Student: The target is a transcription elongation factor from Pseudomonadota, possibly just one domain of it.

Target sequence: MSRAFVRENDTNEVPDFPERPVSEHTNFVTPRGLRQIEQAVRELEQAREAARRNDDKVELARVERDLRYWLRRKASARLVEVDPRPEKVRFGVRVRLRYEDGSERQFTLVGEDEADPASGLISWIAPIAQQLIGREVGEEVDLNGRMAEIVALEPGY

Starting binder, a 67-residue minibinder: SEAERARQLAIFRRLPEHLRERAIRWIREKAGREDLTEAEVVPHLFEVFRGAGDVEELAEAIALFFP

Co-folded model of the target and the binder:
Amino acid sequence: MSRAFVRENDTNEVPDFPERPVSEHTNFVTPRGLRQIEQAVRELEQAREAARRNDDKVELARVERDLRYWLRRKASARLVEVDPRPEKVRFGVRVRLRYEDGSERQFTLVGEDEADPASGLISWIAPIAQQLIGREVGEEVDLNGRMAEIVALEPGY
Amino acid sequence: SEAERARQLAIFRRLPEHLRERAIRWIREKAGREDLTEAEVVPHLFEVFRGAGDVEELAEAIALFFP
């Protein structure tokens, strides 16, 4: 992506880092998700100080752009306390599914920033999560053409 | 390896266009890096969906897990 304009001081060219989009969804977080956001802020505050000491204007611009993103995520965070005995799928619940072929998978519904499908952590706004929310053990769901049954609900944290 | 990356890119390019665009958007947003190229996005995508073995598996994963 090309830069849009030359800045007032042409001798110190700094790349234009596009503002990171912030989700319009409610920022529900688990305790782990909140700690991750807080850690991202702390790490960026340290990186900002280092960039200032080194007079690294490119790095400073990058760090300050990322810091604005994470400060907004921290400010909007709504911590959801664990449900110790979940009866319905909702944020923070670990869901165990059994498919028609007998295979099983489990997922925990987490916040957008904490999502990591490789670790079984799916964003609560992902299509699979939206199909599961509100359902109970014993219910069947159609997941992209595959039928699955909810066989267990457990606390996700 | 370069050979594994080539295989991954070949699988990715067989996806329907809308799923490719959706995956690229998600990876770029997750990383905070709009400057990631397709070649840079694809390895991250396969890390997210640990060893999806064919285009159908990858398409399903994108459809279910990426908004």
């Amino acid at each position: 992506m090309s830069r849009a304009f030359v800045r007032e001081n042409d001798t110190n060219e700094v790349p234009d880092f596009p503002e990171r989009p912030v989700s319009e969804h409610t920022n529900f977080v688990t305790p782990r998700g909140l700690r991750q956001i807080e850690q991202a802020v702390r790490e960026l505050e340290q990186a900002r100080e280092a960039a200032r000491r080194n007079d690294d204007k490119v790095e400073l611009a990058r760090v300050e752009r990322d810091l604005r993103y994470w400060l907004r995520r921290k400010a909007s965070a709504r911590l959801v306390e664990v449900d110790p005995r979940p009866e319905k799928v909702r944020f923070g619940v670990r869901v165990r599914l059994r498919y028609e072929d007998g295979s099983e998978r489990q997922f925990t519904l987490v916040g957008e920033d904490e999502a990591d499908p490789a670790s079984g952590l799916i964003s609560w706004i992902a299509p699979i999560a939206q199909q599961l929310i509100g359902r109970e053990v014993g219910e069947e769901v159609d997941l992209n053409g595959r039928m699955a049954e909810i066989v267990a609900l457990e606390p996700g944290y | 390896s370069e050979a594994e990356r080539a295989r991954q890119l070949a699988i990715f390019r067989r996806l329907p266009e809308h799923l490719r665009e959706r995956a690229i958007r998600w990876i770029r947003e997750k990383a905070g890096r709009e400057d990631l190229t397709e070649a840079e996005v694809v390895p991250h995508l396969f890390e997210v969906f640990r060893g999806a073995g064919d285009v159908e598996e990858l398409a399903e994963a994108i459809a279910l897990f990426f908004p």

Where is the site?

Tutor: It spans the target's P18–P21 loop, helical R65 and Y69, the stretch from R105 to Q131, and L143, N144 and R146. All structures and outcomes here are model predictions, and experiments might disagree.

Student: The starting binder is the current lead. What do I62L and L64T do? I62 has no steady contact; L64 packs against target I128, L143 and N144, with a backbone hydrogen bond to I128.

Tutor: Predicted binding suffers greatly, and no reliable pose emerges. Small, polar threonine may cover that hydrophobic patch poorly, though I62L could contribute.

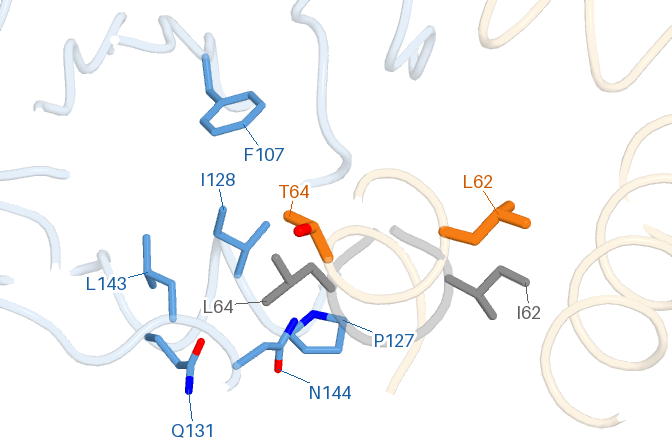
L64T and I62L near target I128, L143 and N144, with old side chains gray, new ones orange and target residues blue. Throughout, dashed lines are the polar contacts of just the one model drawn; the text counts only contacts that most of the models share.

Student: Is K30R with L64H tighter or looser? K30 hydrogen-bonds to the backbone of target E112, D113 and A115.

Tutor: Much looser in the prediction, again without a trustworthy pose. Arginine may not fit lysine's niche, or histidine may be too polar for position 64.

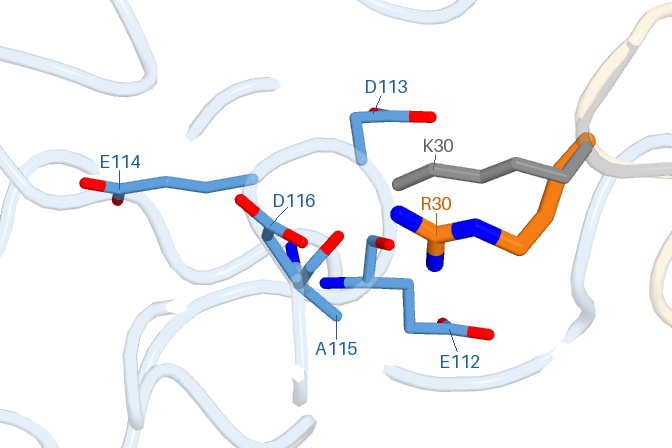
K30R, overlaid on the earlier pose, near target E112, D113 and A115.

Student: R22 grazes target P127, and E47 grazes target A118. Which binds better, the R22N, E47N mutant or the current lead?

Tutor: The current lead, by a wide computed margin; the mutant cannot be placed confidently. Such faint contacts don't explain that, but asparagine may destabilise both helices.

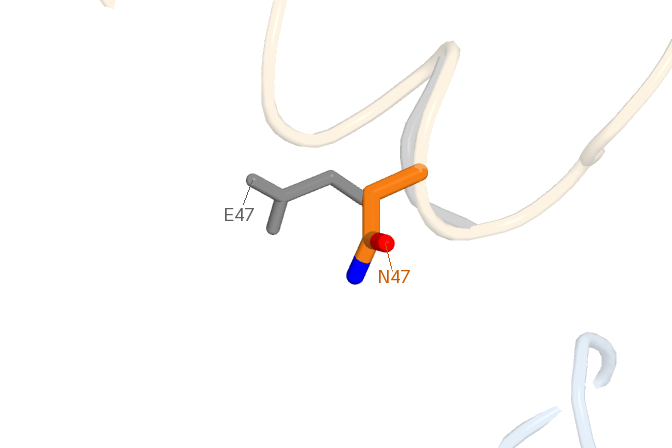
E47N, overlaid on the earlier pose, with no target residue close enough to draw.

Student: What is the effect of L64W alone, on that same hydrophobic patch?

Tutor: Modelled binding drops sharply. Tryptophan keeps leucine's contacts and adds target P127 and Q131, so perhaps its bulk stops the binder seating well.

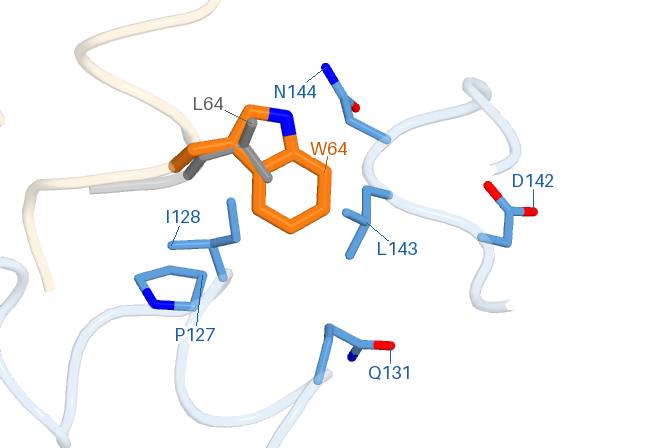
L64W beside target P127, I128, Q131, L143 and N144.

Student: G32's backbone hydrogen-bonds to target R65. Does G32S tighten or loosen binding?

Tutor: Neither, as predicted. Serine bonds to target R20 instead, and binder E34 pairs with R65. Binder W26 replaces F49 against target P117. These exchanges seem to cancel.

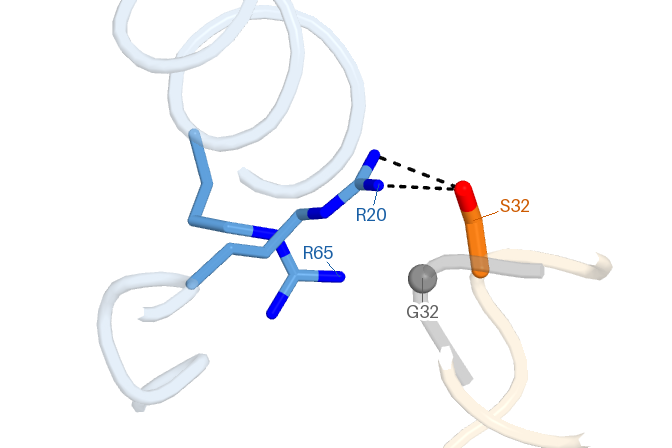
G32S with target R20 and R65.

Student: R50 brushes target A118, and E60 brushes target L143, N144 and R146. How does R50Q with E60Q compare with the current lead?

Tutor: Their predicted binding looks equivalent. Q50 has no steady partner and Q60 still skims L143 and N144, suggesting these charges add little.

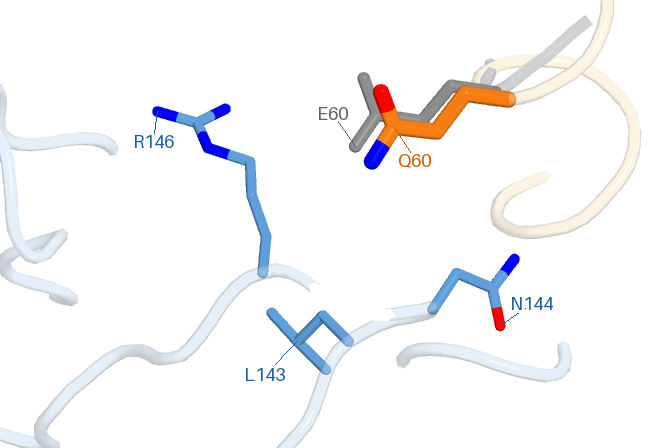
E60Q near target L143, N144 and R146.

Student: E29 lightly touches target R20. What does E29F do?

Tutor: Predicted binding improves, making this the current lead. F29 packs against target E112, probably covering its aliphatic stem while removing a negative charge near acidic residues. Binder W26 gains target P117 and E34 gains target P21, while F49 loses P117, and F65 loses P117 and target F107.

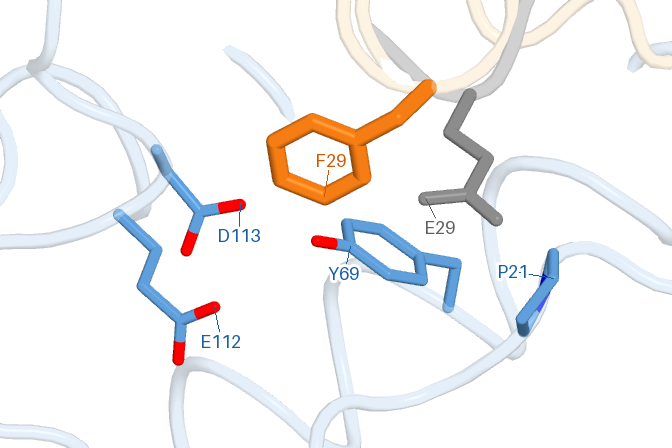
E29F with target P21, Y69, E112 and D113.

Student: E34 now rests on target P18 and P21, and F65 on target I122 and I128. Is E34D with F65W tighter or looser?

Tutor: Far looser, computationally. The shorter D34 only grazes P18, while W65 adds target R105 and F107. Binder G32 bonds to target R65 and E60 pairs with target R146, yet lost proline packing or tryptophan's bulk may outweigh these gains.

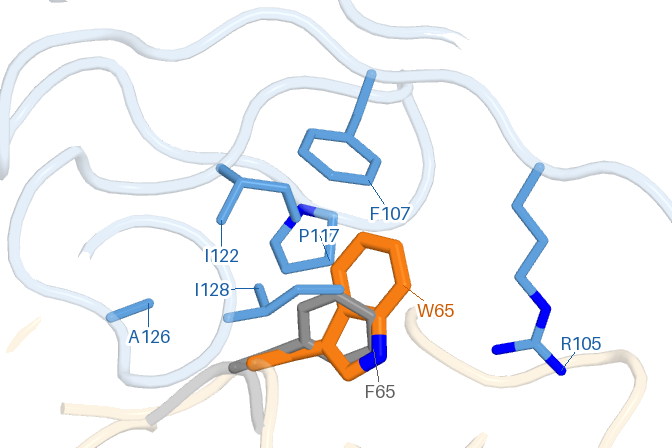
F65W among target R105, F107, I122 and I128.

Student: Which wins, the current lead or H18D with F65Y? H18 has no steady contact, and F65 lies on those isoleucines.

Tutor: The mutant is predicted to bind better and becomes the current lead, carrying E29F too. Y65 keeps both isoleucines and hydrogen-bonds to target R105, while binder E60 forms a salt bridge with target R146. Tyrosine's hydroxyl is a plausible cause, since D18 has no steady partner, but the mutations aren't separated.

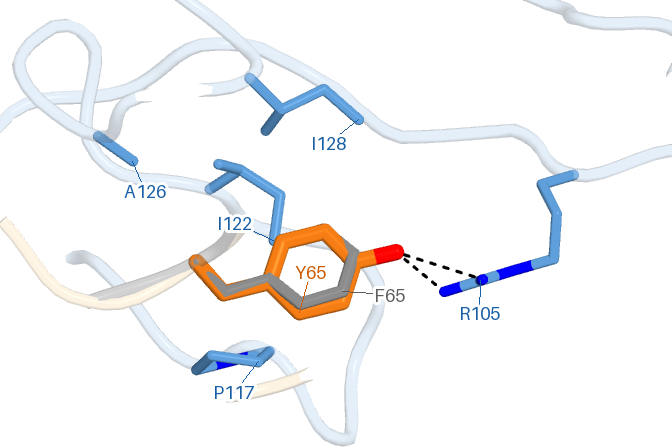
F65Y with target R105, I122 and I128.

Student: F66 skims target P117 and P127. How does F66M affect binding?

Tutor: Modelled binding is essentially unaltered. M66 skims only P127, and binder F49 returns to P117. This ring appears dispensable.

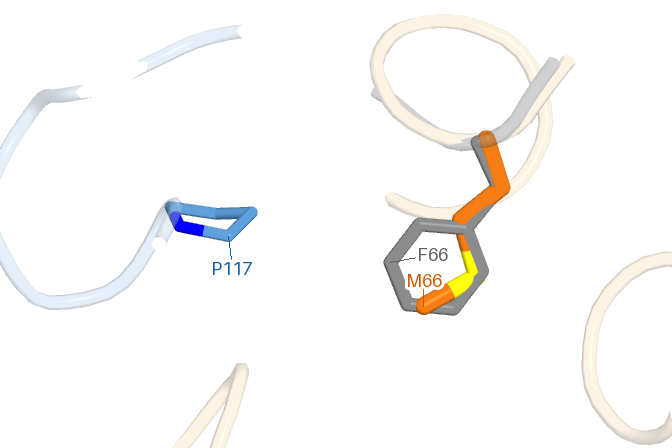
F66M near target P117.

Student: Does F66M together with L58I bind more tightly or loosely? L58 has no steady target contact.

Tutor: It is expected to bind about as well. I58 stays off the target and M66 again skims P127. Binder K30 gains a bond to target E112's backbone, R50 packs on target A118 and Y65 on target P117, apparently for little benefit.

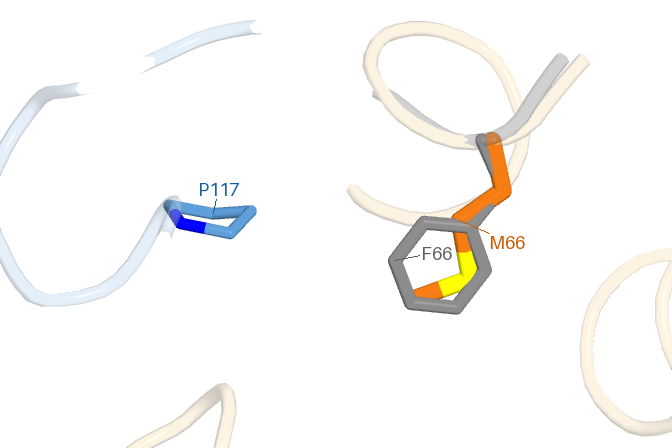
F66M, in the mutant also carrying L58I, near target P117.

Student: R14, in the first helix, has no steady target partner. How does R14E compare with the current lead?

Tutor: They look equivalent in the prediction. E14 finds no partner either, which probably explains why reversing the charge is tolerated.

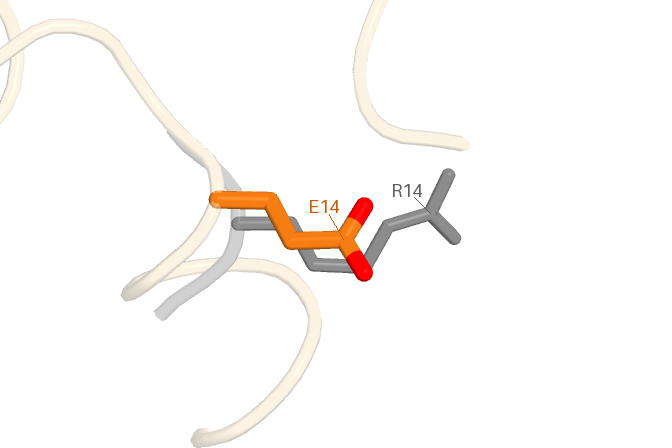
R14E, with no target residue close enough to draw.

Student: What does Y65W do, given tyrosine's contacts with target R105, I122 and I128?

Tutor: Computed binding suffers. W65 lies on target P117, G120 and I122, and binder F49 regains P117, but the R105 bond and I128 packing disappear. The larger ring seems a poorer fit.

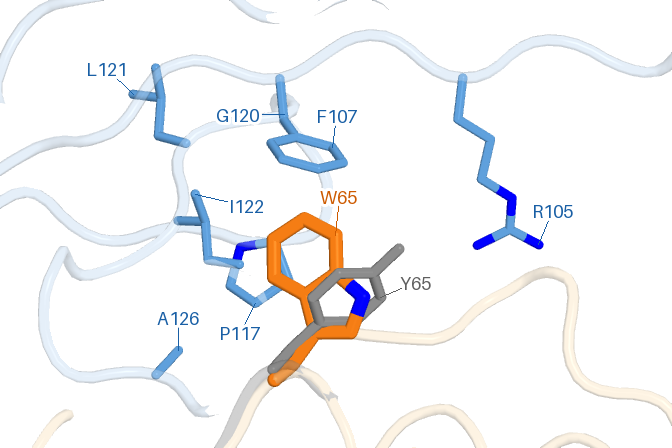
Y65W with target R105, P117, G120 and I122.

Student: F29 sits on target E112, and L64 on target I128, L143 and N144. Is F29Y with L64F tighter or looser?

Tutor: Looser, the prediction says. Y29 keeps E112, packs on target Y69 and hydrogen-bonds to it and target D113; F64 retains leucine's contacts. Binder F49 and Y65 gain target P117, while E60 loses N144 and target R146. An oversized ring at 64 would echo L64W, but either mutation could be responsible.

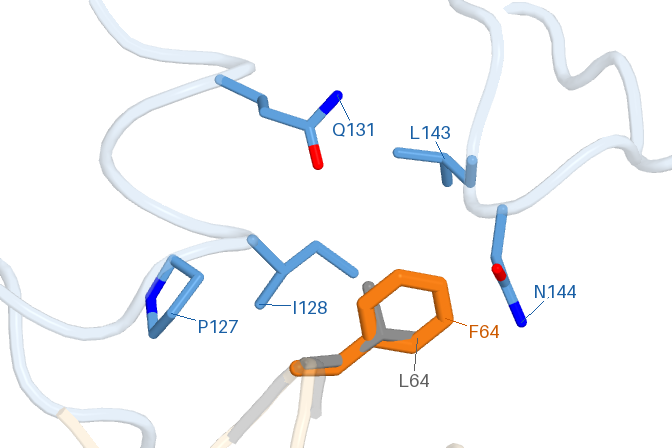
L64F with target I128, L143 and N144.

Student: E60 packs on target N144 and pairs with target R146. Which binds better, E60D or the current lead?

Tutor: Neither; they are modelled as equivalent. D60 gives up the salt bridge and hydrogen-bonds to N144, possibly an even trade.

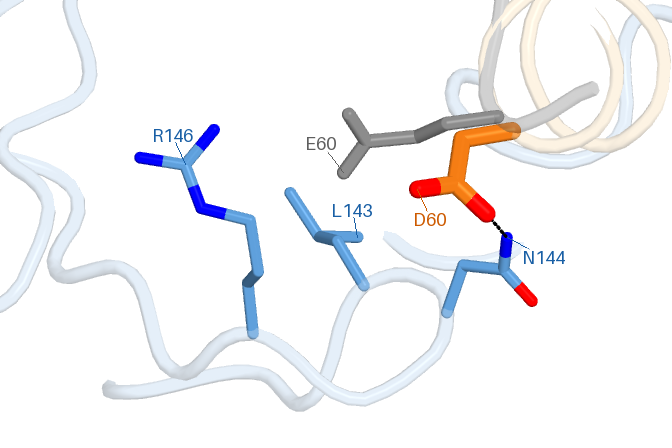
E60D near target N144 and R146.

Student: And the effect of E60R, replacing that same salt-bridging glutamate?

Tutor: Predicted binding is about unchanged. R60 packs against target R146 despite their like charges, so the salt bridge probably contributes little.

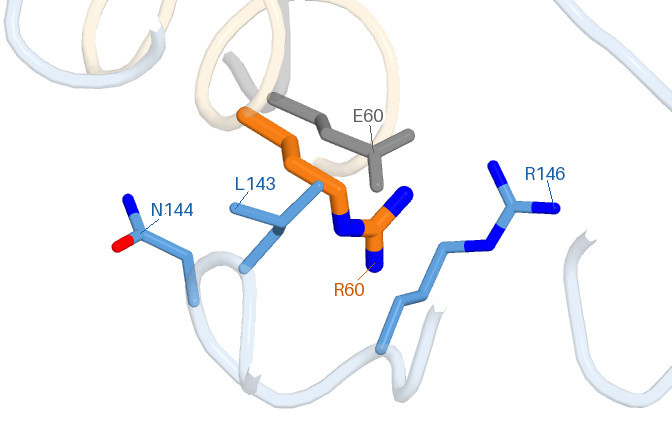
E60R near target N144 and R146.

Student: K30 bonds to the backbone of target D113 and A115, and E47 grazes target A118. Is K30L with E47F tighter or looser?

Tutor: Much looser by prediction, with no dependable pose. Leucine's side chain cannot donate hydrogen bonds, so an anchor may be lost. However, E47 also changed in an earlier unplaceable mutant and could matter.

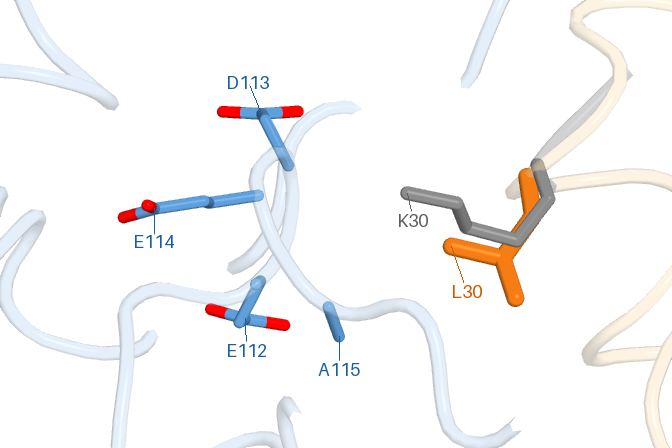
K30L, overlaid on the earlier pose, near target D113 and A115.

Student: E34 lies against target P18 and P21. How does E34W compare with the current lead?

Tutor: The current lead is predicted to bind more tightly. W34 keeps only P21; glutamate's flexible chain may span both prolines better than a rigid ring.

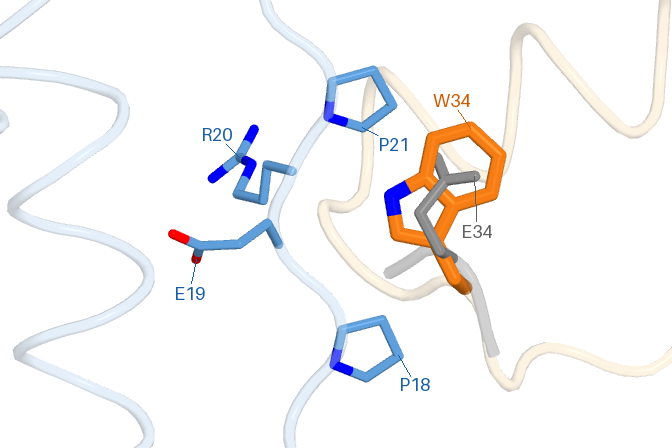
E34W beside target P18 and P21.

Student: Which design is best overall, and what does this target want?

Tutor: The one carrying H18D, E29F and F65Y, which has a confidently modelled interface and is predicted to bind far better than the start.

Final sequence: SEAERARQLAIFRRLPEDLRERAIRWIRFKAGREDLTEAEVVPHLFEVFRGAGDVEELAEAIALYFP

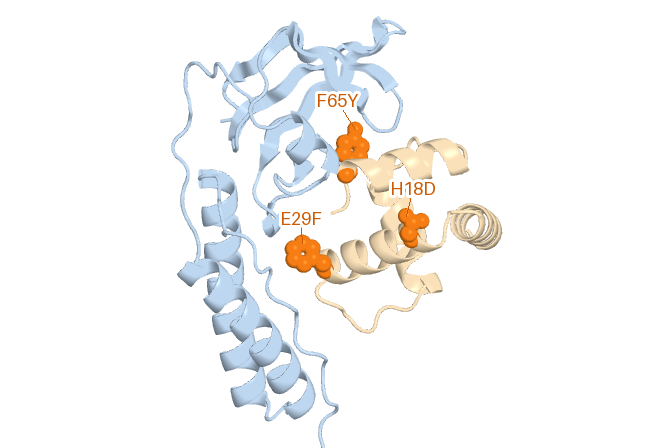
The final complex, target pale blue and binder pale orange, with H18D, E29F and F65Y as orange spheres.

Tutor: The predictions favor a medium-sized aliphatic leucine at binder position 64, against target I128, L143 and N144, and tyrosine at 65, covering target I122 and I128 while bonding to R105. They favor phenylalanine at 29 against target E112, and glutamate at 34 across target P18 and P21. Lysine at 30, bonding to the target backbone, looks worth keeping, though it never changes alone. Binder W26 and V48 on target P117, and P67 on target I125, complete the interface but are untested.

Binder positions 14, 32, 60 and 66 tolerate the substitutions tried. The predictions argue against tryptophan at 34, 64 or 65 and, less certainly, against replacing E47. A side chain's fit appears to matter more than how many neighbours it touches.